Designing a minibinder for a VCBS repeat-containing protein

The target is a VCBS repeat-containing protein from a Bacteroidota bacterium.

Target sequence: MKKISFLFFVLISISSFTYGQQIITGVKNFNILKKGSSSIPQTRFKTGEMVMMKNSDEGMNFDIIKNGKTTPLIDPCTDCIFGQTAELDIDGDGKTEVLIGTRLTPETFEVKIYNKAEFEVDYKLFTTINGQDHCEFIGDNTVKIFTTDLKIAHLKFKSDGSWVVLEQ

Starting binder sequence: MMSRLHQYSLLSIALMQFASNGKIDENVRELKERMLSLLEPDDRREVEAAFDAVAASGGDDEAERERLLRAIRRVSRATRERLRAEEQ

Modelled complex:
Amino acid sequence: MKKISFLFFVLISISSFTYGQQIITGVKNFNILKKGSSSIPQTRFKTGEMVMMKNSDEGMNFDIIKNGKTTPLIDPCTDCIFGQTAELDIDGDGKTEVLIGTRLTPETFEVKIYNKAEFEVDYKLFTTINGQDHCEFIGDNTVKIFTTDLKIAHLKFKSDGSWVVLEQ
Amino acid sequence: MMSRLHQYSLLSIALMQFASNGKIDENVRELKERMLSLLEPDDRREVEAAFDAVAASGGDDEAERERLLRAIRRVSRATRERLRAEEQ
């Protein structure tokens, strides 16, 4: 009886602990939206615009709001478990990028990276990162991609958005 | 010593970047061959066919890149499970 009650308590606690993970770690300016949530998080960027996340019948929307105009950054993510918006200076040059993370399955994520356009309303996709558990940008265009087995790939991207593997 | 599971995880991540962007390391073909060597025959054929389709367009065909990405994702769960069992 007592041992059965303890095991049940432990299993409930473990289940509760496994929710709410991030895709991009080590960031300060970010928001997360879970599938089915009615919240509408807005991530305001240093340059004054924001990205709004919202669940709709078409899926998870990621809209940029700039100069009073709302424009989608990507097509709605129809089966995202959760999404994450973030702002980060990836290469340390003082200009921040816009990052859109989507958890596609428990074992896969995508991060789309957009360069901010100084004179344009539409941001251009710079590159897409695919990974497993999560990632952390460590400066100098370098990202640590963590596998579901907690191994690490170090990838560095070039100015054209291509990647070089840094760890053997 | 890097285990075969660890090797697969790193190679699959690197090759997924090629599938997403069409441009990664100049040694992309070497990375592909190393990953294929860790796959079961049917999975190897599937991923190789998808890779060759992307390579044939020089990485410019978005639909072929997406097909390669899906193929890598599809084969990876069973592959990691098998390699994990080999580690004991």

All structures and binding changes described here are computed predictions, not laboratory measurements.

What does mutating the binder's Lys23 to Thr and Arg84 to Asn do to the predicted strength of the complex? Nothing notable, so the starting design stays. In a loop, Lys23 gives up its contact with the target's Ser162, and in helix 4, Arg84 gives up a salt bridge to the target's Asp149. Neither replacement makes a steady contact. Those interactions may be dispensable, or offset by gains such as a hydrogen bond from the binder's Arg80 to the target's Thr148.

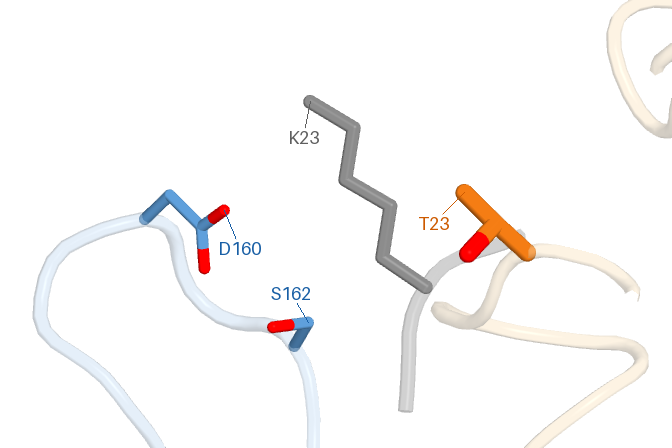
Lys23 to Thr near the target's Asp160 and Ser162, with the old side chain in gray, the new one in orange and target residues in blue. Throughout, dashed lines are the polar contacts of just the one model drawn; only those that persist from model to model count as bonds in the text.

In which direction does Ile24 to Leu push predicted binding? Downward, and the mutation is dropped. Neither side chain holds a steady contact with the target from this loop position, so the contacts do not explain the loss.

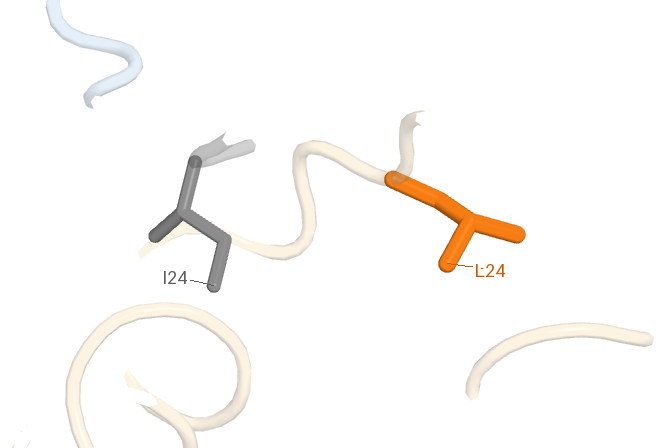
Ile24 to Leu, with the old binder overlaid on the new pose and no target residue close enough to draw.

If Met16 to Ile went into the binder, would the modelled complex be more or less stable? Much less stable. Met16, in helix 1, rests against the target's Asn130, while the mutant has no reliable placement on the target. Isoleucine branches close to the backbone and may fit poorly where a flexible chain lay.

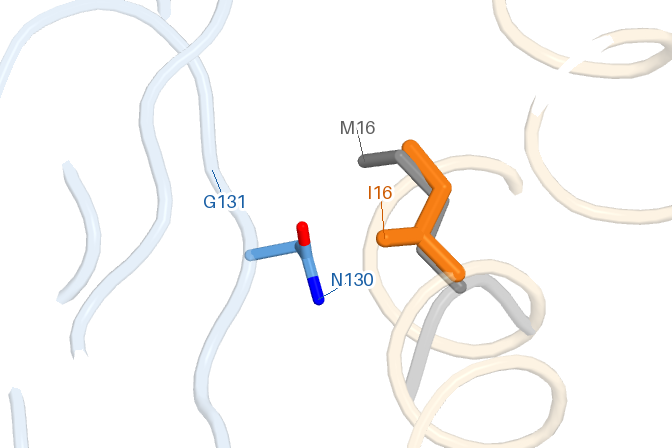
Met16 to Ile beside the target's Asn130 and Gly131.

True or false: Gln17 to Ile weakens predicted binding. True, and greatly. From helix 1, Gln17 hydrogen-bonds to the backbone of the target's Asn130 and lies against its Leu155 and Trp163. The mutant's position is uncertain, but an isoleucine side chain cannot make that hydrogen bond, which probably matters.

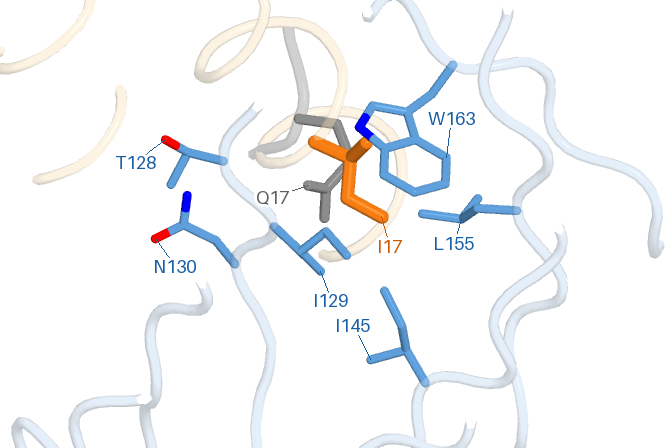
Gln17 to Ile, overlaid on the earlier pose, near the target's Asn130, Leu155 and Trp163.

Can you tell whether Leu5 to Trp with Lys23 to Tyr improves or worsens predicted binding? The pair worsens it sharply. Leu5 in helix 1 touches the target's Asp149, and Lys23 touches its Ser162. With both aromatic rings in place, no convincing arrangement emerges. Their bulk may be hard to accommodate, but neither can be blamed individually.

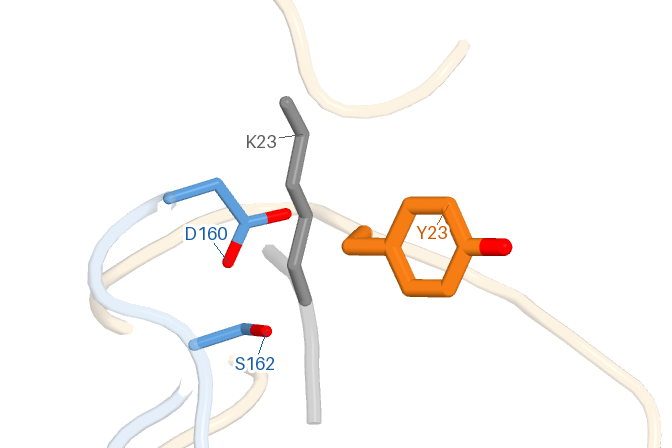
Lys23 to Tyr near the target's Asp160 and Ser162.

What do Lys23 to Arg and Arg84 to Trp do to the computed strength of the complex? They weaken it. Arg23 keeps the contact with the target's Ser162 and adds a salt bridge to its Asp160. However, Trp84 finds no steady partner, and the binder's Arg84 and Leu5 contacts with the target's Asp149 both vanish. Losing the salt bridge at 84 was tolerated with asparagine, so that loss alone is an unlikely explanation.

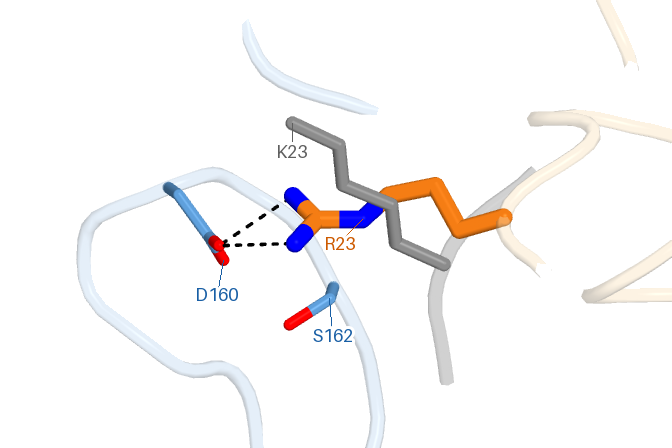
Lys23 to Arg near the target's Asp160 and Ser162.

Which way do Ser20 to Thr and Lys23 to Asp push predicted binding? Steeply downward. Ser20, in helix 1, sits against the target's Thr128 and hydrogen-bonds to its Asn130. The mutant cannot be placed with confidence. Threonine's extra methyl group may crowd that spot, and Asp23 may be repelled by the target's Asp160, but this pair does not separate the effects.

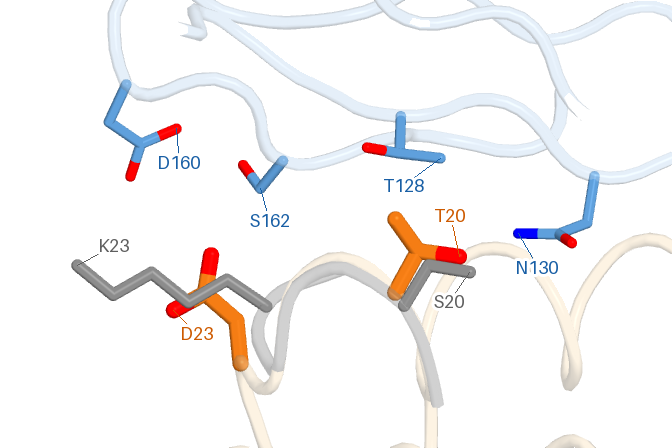
Ser20 to Thr and Lys23 to Asp, overlaid on the earlier pose, with the target's Thr128, Asn130, Asp160 and Ser162.

With Lys23 to Glu alone, would the modelled complex be more or less stable? Far less stable, with no dependable pose. Lysine's contact with the target's Ser162 seemed expendable in the threonine mutant. The likelier problem is a negative charge near the target's Asp160, which also fits the aspartate result.

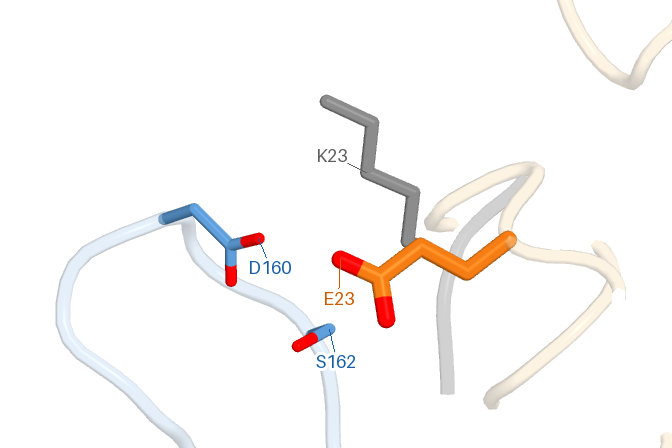
Lys23 to Glu, overlaid on the earlier pose, near the target's Asp160 and Ser162.

True or false: Asp25 to Ala with Glu26 to Asn weakens predicted binding. False, it becomes stronger, and this mutant becomes the best design so far. Neither acidic loop residue had a steady target contact. Ala25 now forms a backbone-to-backbone hydrogen bond with the target's Trp163, while Asn26 has no lasting partner at this stage. Removing the negative charges may let the loop settle against the target's strand, though the credit belongs to the pair.

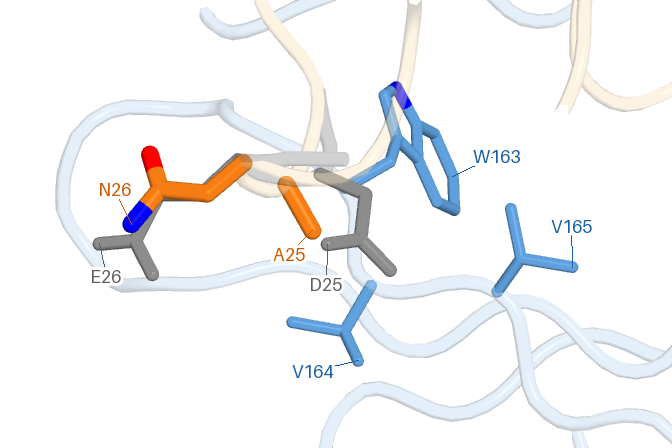
Asp25 to Ala and Glu26 to Asn alongside the target's Trp163, Val164 and Val165.

Do Ile24 to Glu and Leu69 to Lys improve or worsen predicted binding? They worsen it and are not kept. In the best design so far, Ile24 leans on the target's Trp163, a contact that glutamate loses. In helix 4, Lys69 trades leucine's contact with the target's Asn130 for a salt bridge to its Glu110. The binder's Asn21 also loses a hydrogen bond to the backbone of the target's Thr128, and the new charge pair apparently cannot make up for the losses.

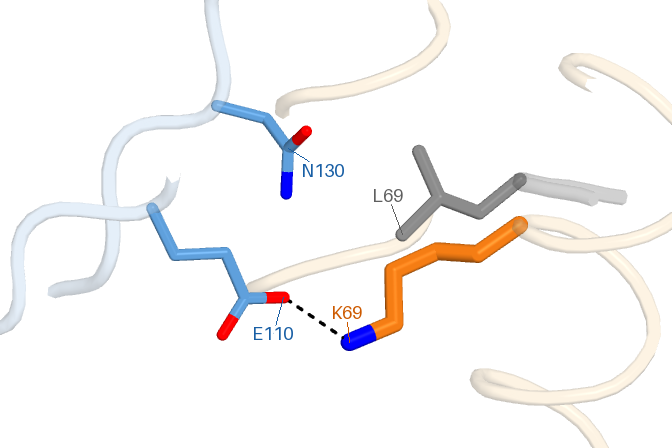
Leu69 to Lys near the target's Glu110 and Asn130.

What do Ser20 to Lys and Leu69 to His do to the predicted strength of the complex? They weaken it greatly. Lys20 still touches the target's Thr128 and Asn130 and reaches its Glu110 for a salt bridge, but serine's hydrogen bond to Asn130 is gone. His69 makes no steady contact, and the binder's Arg73 loses its own hydrogen bond to that asparagine. Disturbing this polar cluster seems costly, whichever mutation is responsible.

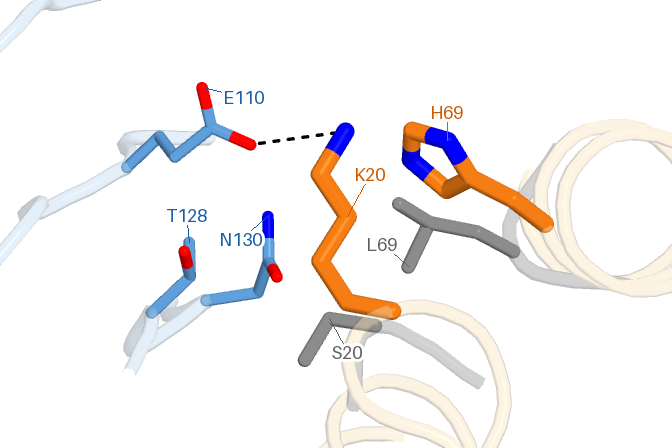
Ser20 to Lys and Leu69 to His around the target's Glu110, Thr128 and Asn130.

In which direction does Ser9 to Asn push predicted binding? Strongly upward, making this the best design so far. Ser9, in helix 1, was touching the target's Lys151. Asparagine instead hydrogen-bonds to the target's Gln132 and nestles against both that residue and Thr147. Its longer reach and amide group plausibly seat the helix better, since the backbone of the binder's Met16 also gains a hydrogen bond to the target's Asn130.

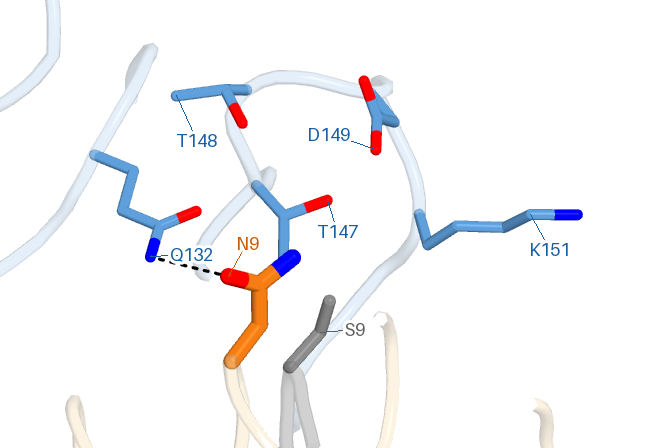
Ser9 to Asn among the target's Gln132, Thr147 and Lys151.

If Gln17 to Trp and Arg80 to Leu went in, would the modelled complex be more or less stable? Much less stable, and its arrangement is uncertain. Tryptophan puts a large ring where glutamine bonds to the backbone of the target's Asn130. Leucine cannot keep the salt bridge from Arg80, in helix 4, to the target's Glu107. Either change could contribute.

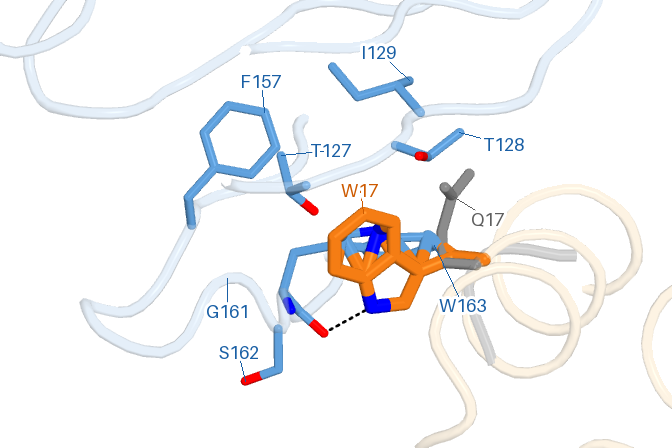
Gln17 to Trp near the target's Thr128, Ile129 and Trp163.

True or false: Gln17 to Ser weakens predicted binding. True, by a wide margin. Serine touches the target's Trp163 but loses glutamine's hydrogen bond to the Asn130 backbone and its contact with Leu155. Being polar is apparently not enough here, as the side chain also needs reach.

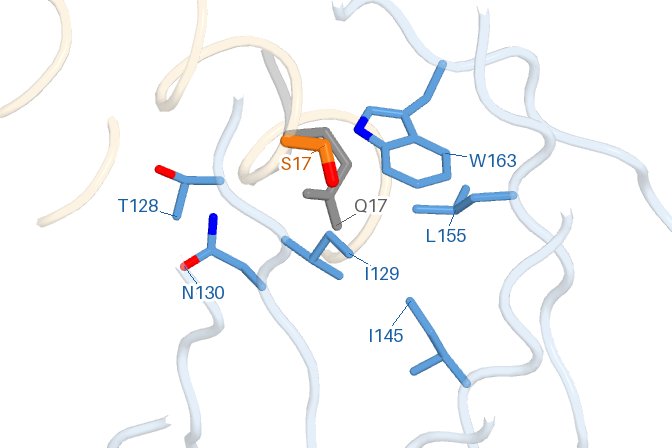
Gln17 to Ser near the target's Asn130, Leu155 and Trp163.

Can you tell whether Gln17 to Asn with Asn26 to Ile improves or worsens predicted binding? It worsens it, so the best design so far stands. Asn17 keeps the hydrogen bond to the backbone of the target's Asn130 and touches its Ile129 and Trp163, but no longer its Leu155. Asn26 has by now acquired a hydrogen bond to the backbone of the target's Val165, which Ile26 loses while still touching Val164. The retained amide at 17 may explain why this decline is milder than with serine, though the second mutation clouds the comparison.

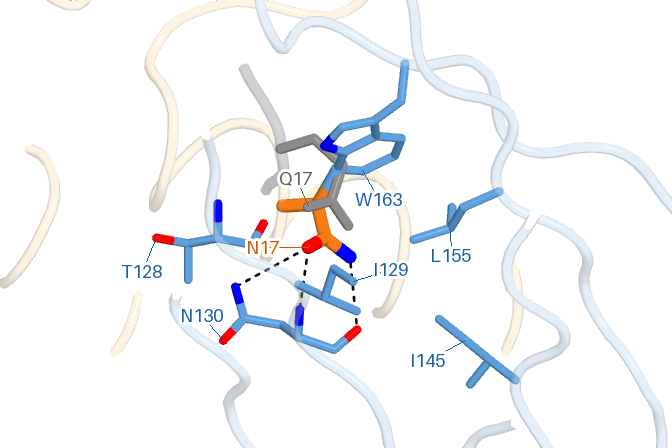
Gln17 to Asn near the target's Ile129, Asn130, Leu155 and Trp163.

What do Met16 to Gln and Ile24 to Leu do to the predicted strength of the complex? They strengthen it, and both are kept. Gln16, unbranched near the backbone like methionine, preserves the packing and backbone hydrogen bond to the target's Asn130, and the binder's Gln17 gains a further hydrogen bond to that residue. Leu24 rests on the target's Trp163, which isoleucine was only grazing. Leu24 alone hurt the starting design, so it may depend on the altered loop, or Gln16 may supply the gain.

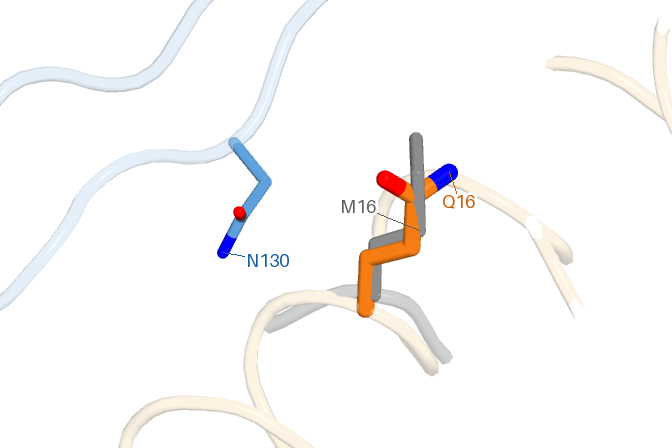
Met16 to Gln beside the target's Asn130.

This last mutant is the best overall, with a confidently modelled interface and far better predicted binding than the start. It carries Ser9 to Asn, Met16 to Gln, Ile24 to Leu, Asp25 to Ala and Glu26 to Asn.

Final binder sequence: MMSRLHQYNLLSIALQQFASNGKLANNVRELKERMLSLLEPDDRREVEAAFDAVAASGGDDEAERERLLRAIRRVSRATRERLRAEEQ

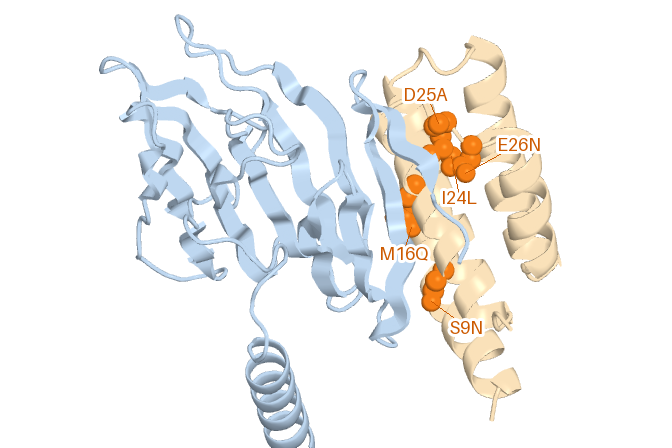
The final complex, with the target in pale blue, the binder in pale orange and the changed side chains as orange spheres.

The predictions favor a binder that surrounds the target's Asn130 with well-fitted polar groups: glutamine at 17, a small serine at 20, a flexible chain at 16 and arginine at 73. Asparagine at 9, bonding to the target's Gln132, gives the clearest gain from a single mutation. Along the target's strand from Trp163 to Val165, they favor a hydrophobic residue at binder position 24, followed by uncharged alanine and asparagine that bond to the target's backbone. The binder's Arg73 and Arg80 pair with the target's Glu110 and Glu107, while Arg84 appears less essential.

The predictions argue against negative charge at 23, isoleucine at 16 and any of the tested replacements for Gln17. Larger side chains at 20 and added aromatic bulk also fare poorly, though only paired mutations test them. A new salt bridge does not by itself promise better predicted binding, especially when it comes at the expense of hydrogen bonds around the target's Asn130.